# Sequence changes in a nanobody designed against the toxin YoeB

The nanobody covers a patch of the bacterial toxin YoeB formed mainly by β-strands and their adjoining loops, a surface that mixes nonpolar, aromatic and charged side chains. All structures and binding effects described here are computed, and none is measured.

Target sequence: MAEKVSKIHYTSHYLKGYAKLPKRIQGKQDKKEQWFRANPFDIRLETHNLQGNLKGFYAYSITRTHRALFRFITPNEVIFYDIGTHSVYK

Starting nanobody sequence: QVQLVESGGGLVQAGGSLRLSCAASGATVSIFVMTWFRQAPGKEREFVAAVFPDGGTTTYLPSVKGRFTISRDNAKNTVYLQMSSLKPEDTAVYYCGGWVQLGGGSGRFYYYWGQGTQVTVSS

Predicted complex (target, then binder):
Amino acid sequence: MAEKVSKIHYTSHYLKGYAKLPKRIQGKQDKKEQWFRANPFDIRLETHNLQGNLKGFYAYSITRTHRALFRFITPNEVIFYDIGTHSVYK
Amino acid sequence: QVQLVESGGGLVQAGGSLRLSCAASGATVSIFVMTWFRQAPGKEREFVAAVFPDGGTTTYLPSVKGRFTISRDNAKNTVYLQMSSLKPEDTAVYYCGGWVQLGGGSGRFYYYWGQGTQVTVSS
């Protein structure tokens, strides 16, 4: 059974990235975050585990080009590290 | 089967230091995300610090960053929280937690909690 996310923590880097996004993208992220809280593996998010130097991180899709980067602290609590385009993978 | 036992709490004056320990048995904590949480009376449980298995990457609650240090000693199967510059608002029961996902990204989550250790910071 999928676990709900009860708490999201945001790094300062994530908050800066969010503030730089166009309002339309911020709105899409706000909606996706609601889905994420209900089920971080909701198929519409396309959540995936990352590899290489980002092993242990996950990302989900906000749009075709924008992603949110996060890790699980517990199955129900996460930290959002970054948001944006290809730069979240660096 | 897996047990986490916290120790090291107590009464300390503001500005003082304590080191909390979380001894694990029944599993090797080196593959776990290990966390400290705290809860004061009448408040929600609050994340304090985490250490990840990927070579010891750490994350902290902003209000404790620079004052608290989480660390892991895999040889002793133990996680520590070194607390310094303690303030009355740090008063709480501190809980050690650990979790792992087995079977890859679609595998089951397993997580465990200790019983807690009281930290009281007097002004």
């Amino acid at each position: 059974m999928a676990e709900k996310v009860s708490k999201i923590h945001y790094t300062s880097h994530y908050l800066k990235g969010y503030a730089k996004l166009p309002k339309r993208i911020q709105g899409k992220q706000d909606k996706k975050e609601q889905w994420f809280r209900a089920n971080p593996f909701d198929i519409r998010l396309e959540t995936h585990n990352l590899q290489g130097n980002l092993k242990g991180f996950y990302a989900y899709s906000i749009t075709r080009t924008h992603r949110a980067l996060f890790r699980f602290i517990t199955p129900n609590e996460v930290i959002f590290y970054d948001i944006g385009t290809h730069s979240v993978y660096k | 089967q897996v047990q986490l036992v916290e120790s090291g709490g107590g009464l300390v004056q503001a500005g003082g230091s304590l080191r909390l320990s979380c001894a694990a048995s029944g599993a090797t904590v080196s593959i776990f995300v290990m966390t400290w949480f705290r809860q004061a009376p009448g408040k929600e449980r609050e994340f304090v610090a985490a250490v990840f298995p990927d070579g010891g990457t750490t994350t902290y609650l902003p209000s404790v960053k620079g004052r608290f240090t989480i660390s892991r000693d895999n040889a002793k199967n133990t996680v520590y929280l070194q607390m310094s510059s303690l303030k009355p608002e740090d008063t709480a029961v501190y809980y050690c937690g650990g979790w792992v996902q087995l079977g890859g990204g679609s595998g089951r989550f397993y997580y465990y909690w200790g019983q807690g250790t009281q930290v009281t910071v007097s002004s």

Residues are numbered sequentially along each chain, not by an antibody scheme. In the starting model, the nanobody's CDR3 loop lies over target residues F72 to P75, and CDR2 meets target R71, I79 and Y81. In the binder's framework, F37 touches target T74 and E77, F47 touches target H9 and I73, and R45 forms a salt bridge with target E77. Each variant is made from, and compared with, the parent sequence, meaning the best design so far.

## G55P+Y111R

Binder G55 has no stable target contact, while Y111 rests on target P75. The model predicts impaired binding for G55P+Y111R, and the parent sequence is kept. The variant cannot be placed reliably on the target. Either a charge beside a nonpolar ring or a stiffened CDR2 could be responsible.

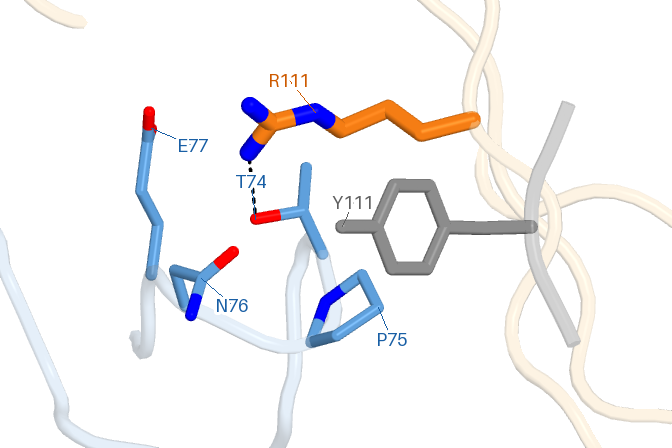
Y111R beside target T74, P75, N76 and E77, with the old side chain in gray, the new one in orange and target residues in blue. In every panel, a dashed line is a polar contact in that particular model; the text goes by what most predictions agree on, which may be fewer bonds.

## W99R

Binder W99 covers target F72, I73, T74 and P75 and hydrogen bonds to the I73 backbone. When evaluated computationally, W99R hurts binding, and it is discarded. No dependable bound structure emerges, plausibly because this largely nonpolar stretch offers little to compensate for burying a charge.

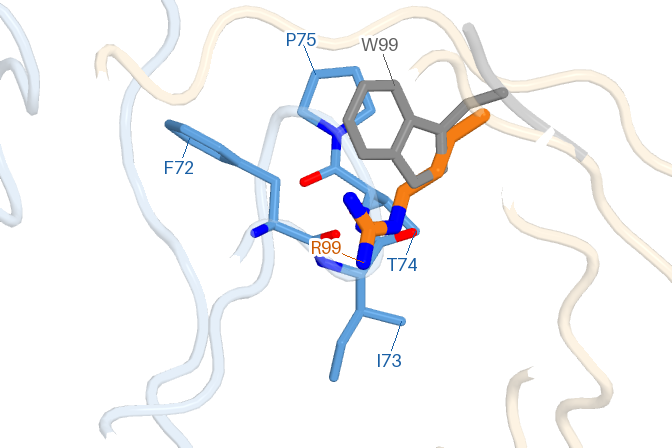
W99R laid onto the parent's pose, beside target F72 to P75.

## W99L

The same tryptophan, which spans target F72 to P75, becomes leucine. W99L is likely a large improvement, and the variant becomes the parent sequence. L99 touches the same target residues without the hydrogen bond. Binder T35 and F52 now reach target I73, while F109 leaves target P75. A smaller hydrophobic side chain may let the surrounding surfaces settle closer together, outweighing the lost bond.

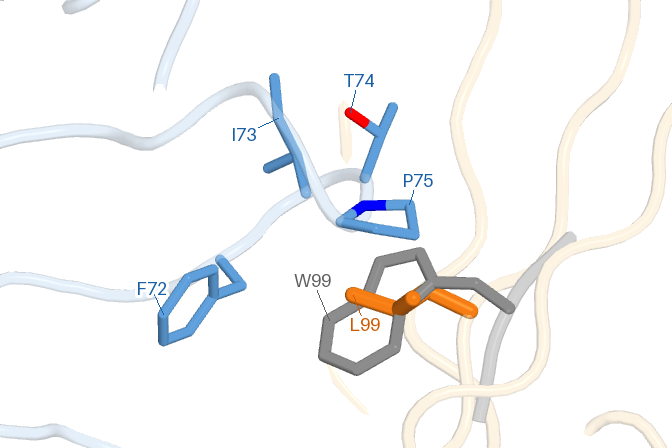
W99L beside target F72, I73, T74 and P75.

## F52W+Y111N

Binder F52 lies against target R71, I73, I79 and Y81, and Y111 against target T74 and P75. The model suggests that F52W+Y111N leaves affinity far lower than before, so neither change is kept. The binding geometry is uncertain. Crowding at position 52 and loss of the ring at 111 are both possible causes.

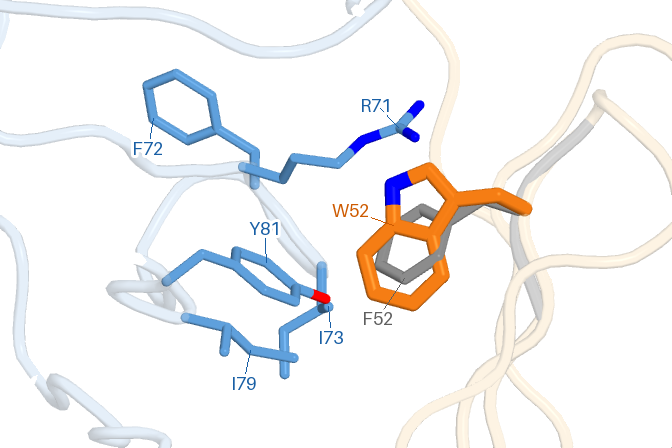
F52W superimposed on the parent's pose, near target R71, I73, I79 and Y81.

## L99F+G107P

Binder L99 sits on target F72 to P75, whereas G107 makes no lasting contact. L99F+G107P is a predicted loss for binding and is set aside. F99 meets the same target residues, P107 reaches target F41, and F109 regains target P75, but T35 loses target I73. The shifts at 35 and 109 reverse those seen with W99L, hinting that a ring at 99 holds the surfaces apart, although this variant does not separate the two changes.

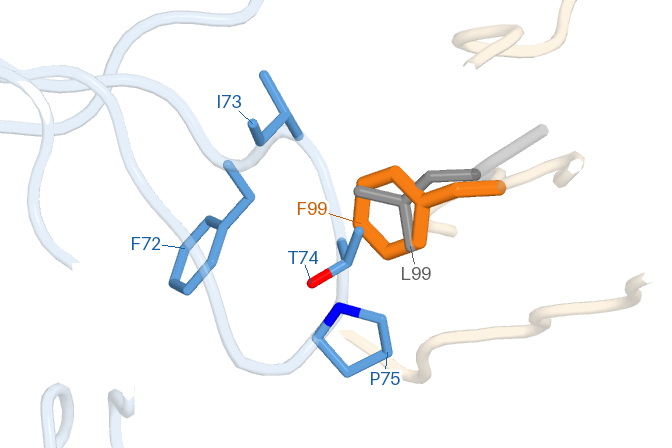
L99F beside target F72 to P75.

## T57D+F109M

Binder T57 has no consistent partner, and F109 leans on target F72. The model predicts improved binding for T57D+F109M, and both changes enter the parent sequence. M109 touches both F72 and P75 of the target, D57 only grazes target F57, and binder D54 loses its salt bridge to target R71. Flexible methionine may fit between the target's rings better than phenylalanine, though the aspartate may also contribute.

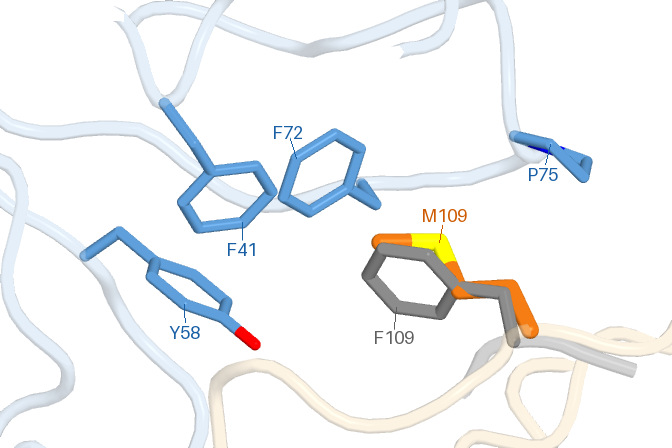
F109M among target F41, Y58, F72 and P75.

## Q101W

Binder Q101 forms a hydrogen bond with target Y58. In the computed evaluation, Q101W neither helps nor hurts binding appreciably, and the parent sequence stands. W101 lies against target Y58 and F72, while binder F52 loses target Y81. The added nonpolar contact appears roughly to offset what is given up.

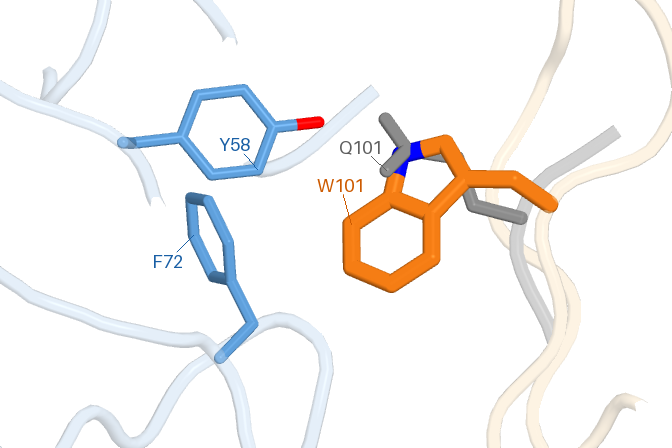
Q101W beside target Y58 and F72.

## P53T+T59I

Binder P53 brushes target R71, and T59 touches target I79 while hydrogen bonding to target Y81. P53T+T59I is likely a setback and is not retained. T53 has no stable contact, and I59 keeps target I79 but lacks the hydroxyl needed for the bond. Nearby, binder F52 trades target I73 and Y81 for I79, D54 pairs again with target R71, and D57 bonds to target Y81. Removing the proline or the hydroxyl may shift CDR2 into a poorer fit despite these new polar contacts.

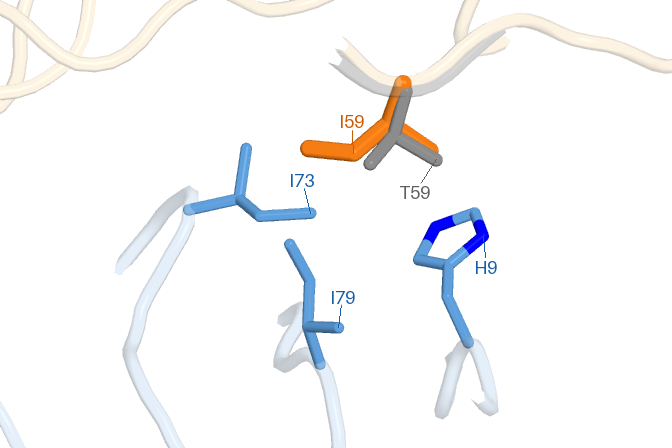
T59I near target H9, I73 and I79, with the parent laid onto the variant's pose.

## M109D

Binder M109 spans target F72 and P75. The model suggests that M109D leaves affinity far lower, and methionine stays. No trustworthy complex is obtained. Aspartate is short and strongly hydrated, so it probably cannot replace a hydrophobic side chain against these nonpolar rings.

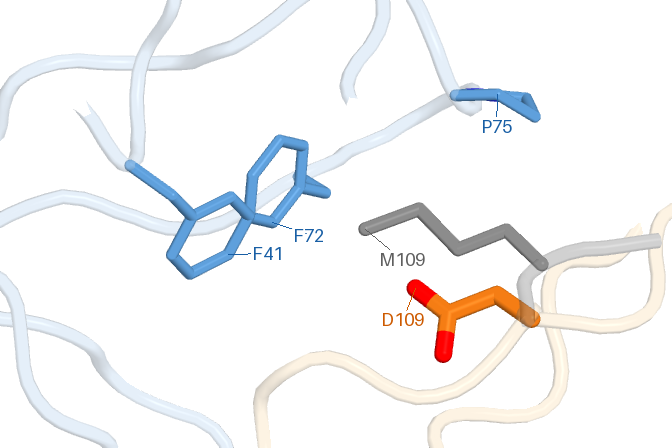
M109D near target F41, F72 and P75.

## D54Y+Y111F

In the parent sequence, binder D54 forms a salt bridge with target K55, and Y111 covers target T74 and P75. D54Y+Y111F is a predicted gain for binding, and both changes are carried forward. Y54 lies along target K55 and F111 keeps the tyrosine's contacts, while binder T35 loses target I73 and F37 loses target E77. The gain could come from an aromatic ring against the lysine's hydrocarbon chain, a less polar ring beside the proline, or both.

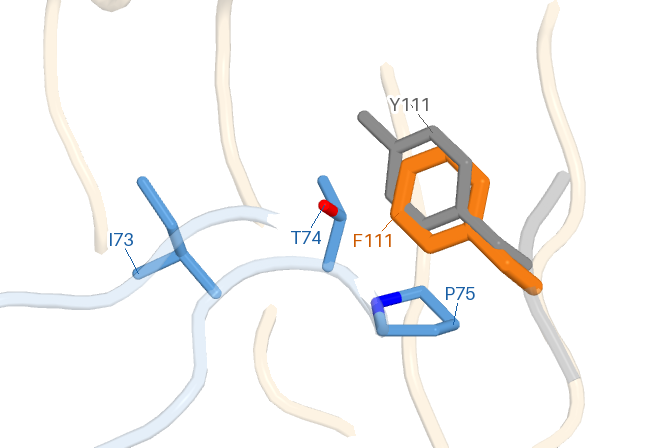
Y111F beside target I73, T74 and P75.

## F52W

Binder F52, now touching target R71 and I73, is changed on its own. The prediction for F52W is impaired binding, so phenylalanine remains. W52 keeps both partners and adds target I79, so the contacts do not explain the result. The larger ring may strain the local fit.

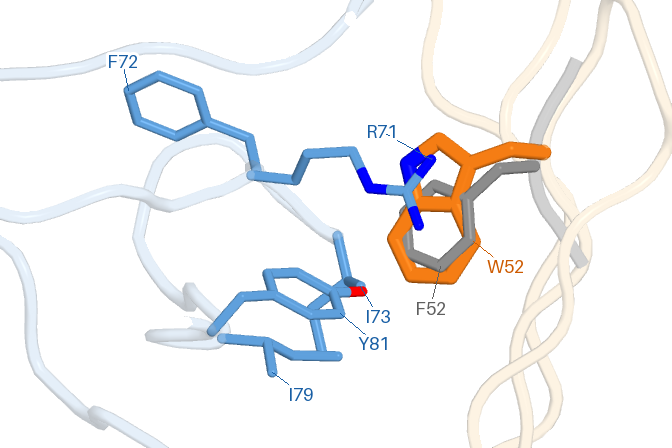
F52W among target R71, F72, I73, I79 and Y81.

## V33L+F111H

Binder V33, in CDR1, touches target I73, and F111 rests on target T74 and P75. Evaluated in the model, V33L+F111H hurts binding severely, and it is dropped. Both new residues keep the same partners, leaving no evident cause in the contacts. Leucine may be too bulky at 33, or histidine too polar at 111.

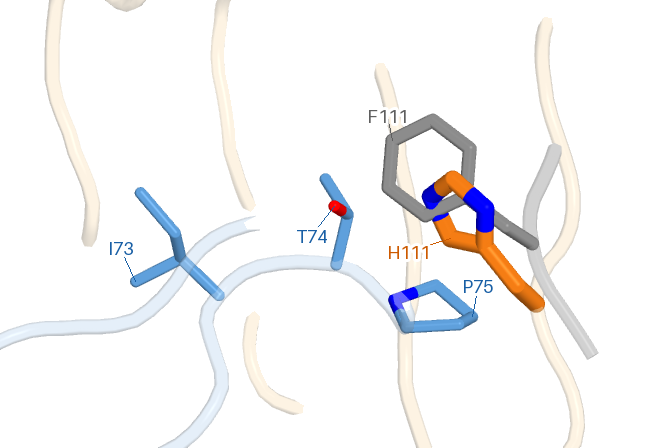
F111H beside target I73, T74 and P75.

## D57K+F111Y

Binder D57 forms a salt bridge with target R71 in the current parent sequence, and F111 contacts target T74 and P75. D57K+F111Y is likely a major setback and is not adopted. The model finds no convincing bound arrangement. Repulsion between lysine and target R71 is a reasonable suspect, since earlier parents accommodate Y111, but neither change is tested alone.

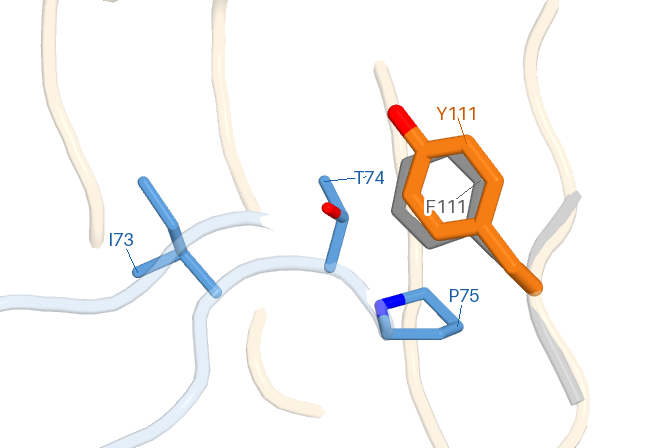
F111Y laid onto the parent's pose, beside target I73, T74 and P75.

## P53G+Y54N

Binder P53 makes marginal contact with target R71, and Y54 lies on target K55. The model suggests that P53G+Y54N leaves affinity far below that of the parent sequence, which is kept. Neither new residue holds a contact with the target. The loss may reflect the missing aromatic ring, a more mobile CDR2, or the two together.

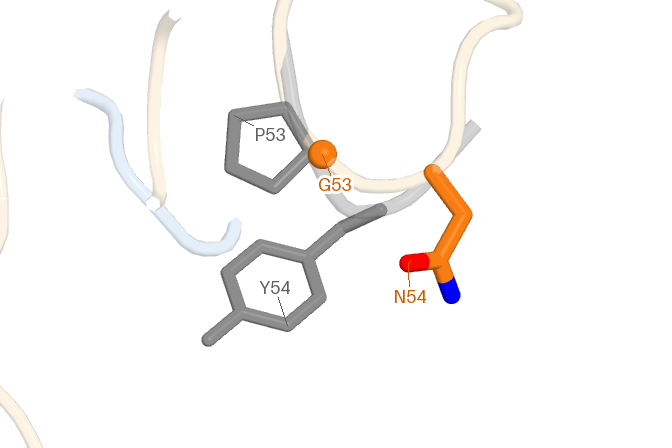
P53G+Y54N with the parent laid onto the variant's pose and no target residue near enough to draw.

## G107P

Binder G107, in CDR3, has no persistent contact with the target. G107P alone is a computed gain for binding and joins the parent sequence. P107 settles against target F41 and Y58. The backbone of binder G104 replaces Q101 as the hydrogen bond partner of target Y58, and T35 regains target I73. Proline probably supplies nonpolar surface while restraining the loop. This points to L99F as the liability in L99F+G107P, although the parent sequence differs.

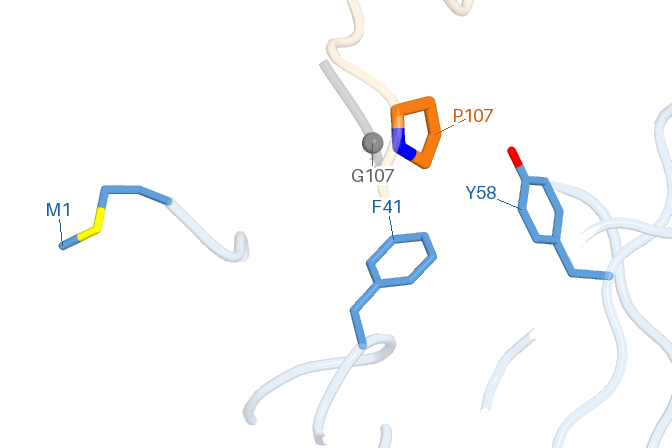
G107P near target M1, F41 and Y58.

## V33Y+L99F

Binder V33 and L99 both touch target I73, and L99 also meets target F72, T74 and P75. The model predicts greatly impaired binding for V33Y+L99F, and the parent sequence is unchanged. The variant's position on the target is unresolved. Two added aromatic rings probably overfill the space around target I73.

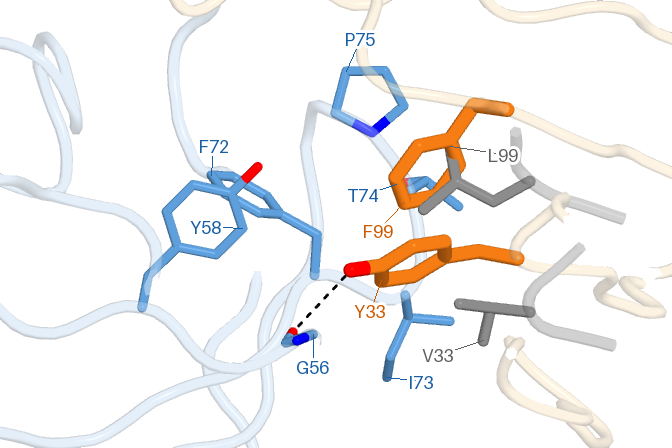
V33Y+L99F near target Y58 and F72 to P75.

## Final design

The best design carries D54Y+T57D+W99L+G107P+F109M+Y111F. It is predicted to bind far better than the starting nanobody, and its interface is modelled with confidence.

Final nanobody sequence: QVQLVESGGGLVQAGGSLRLSCAASGATVSIFVMTWFRQAPGKEREFVAAVFPYGGDTTYLPSVKGRFTISRDNAKNTVYLQMSSLKPEDTAVYYCGGLVQLGGGSPRMYFYWGQGTQVTVSS

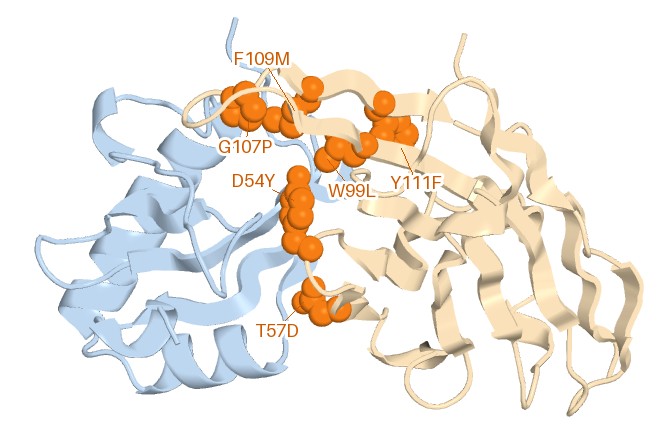
The whole final complex, with the target in pale blue, the binder in pale orange and side chains that differ from the start as orange spheres.

## What the predictions favor against YoeB

The predictions favor a close hydrophobic fit over target F72 to P75. Binder position 99 does best with leucine, 109 with methionine and 111 with phenylalanine, although the last two arrive in paired changes. Binder V33, T35, F37, F47 and F52 surround target I73, and proline at 107 extends the interface to target F41 and Y58.

At the margins, the favored design matches the target's polar groups. Binder D57 pairs with target R71, R45 with target E77, and the T59 hydroxyl with target Y81, while the ring of Y54 lies against target K55.

The predictions disfavor charge on the nonpolar center, as with arginine at binder position 99 or aspartate at 109, and excess bulk near target I73, as with tryptophan at 52 or 99. Paired changes argue less directly against larger residues at 33, phenylalanine at 99, strongly polar residues at 111, lysine at 57, and replacing P53, Y54 or T59. On this surface, side chains of suitable size and polarity are expected to serve better than those that simply touch more of the target.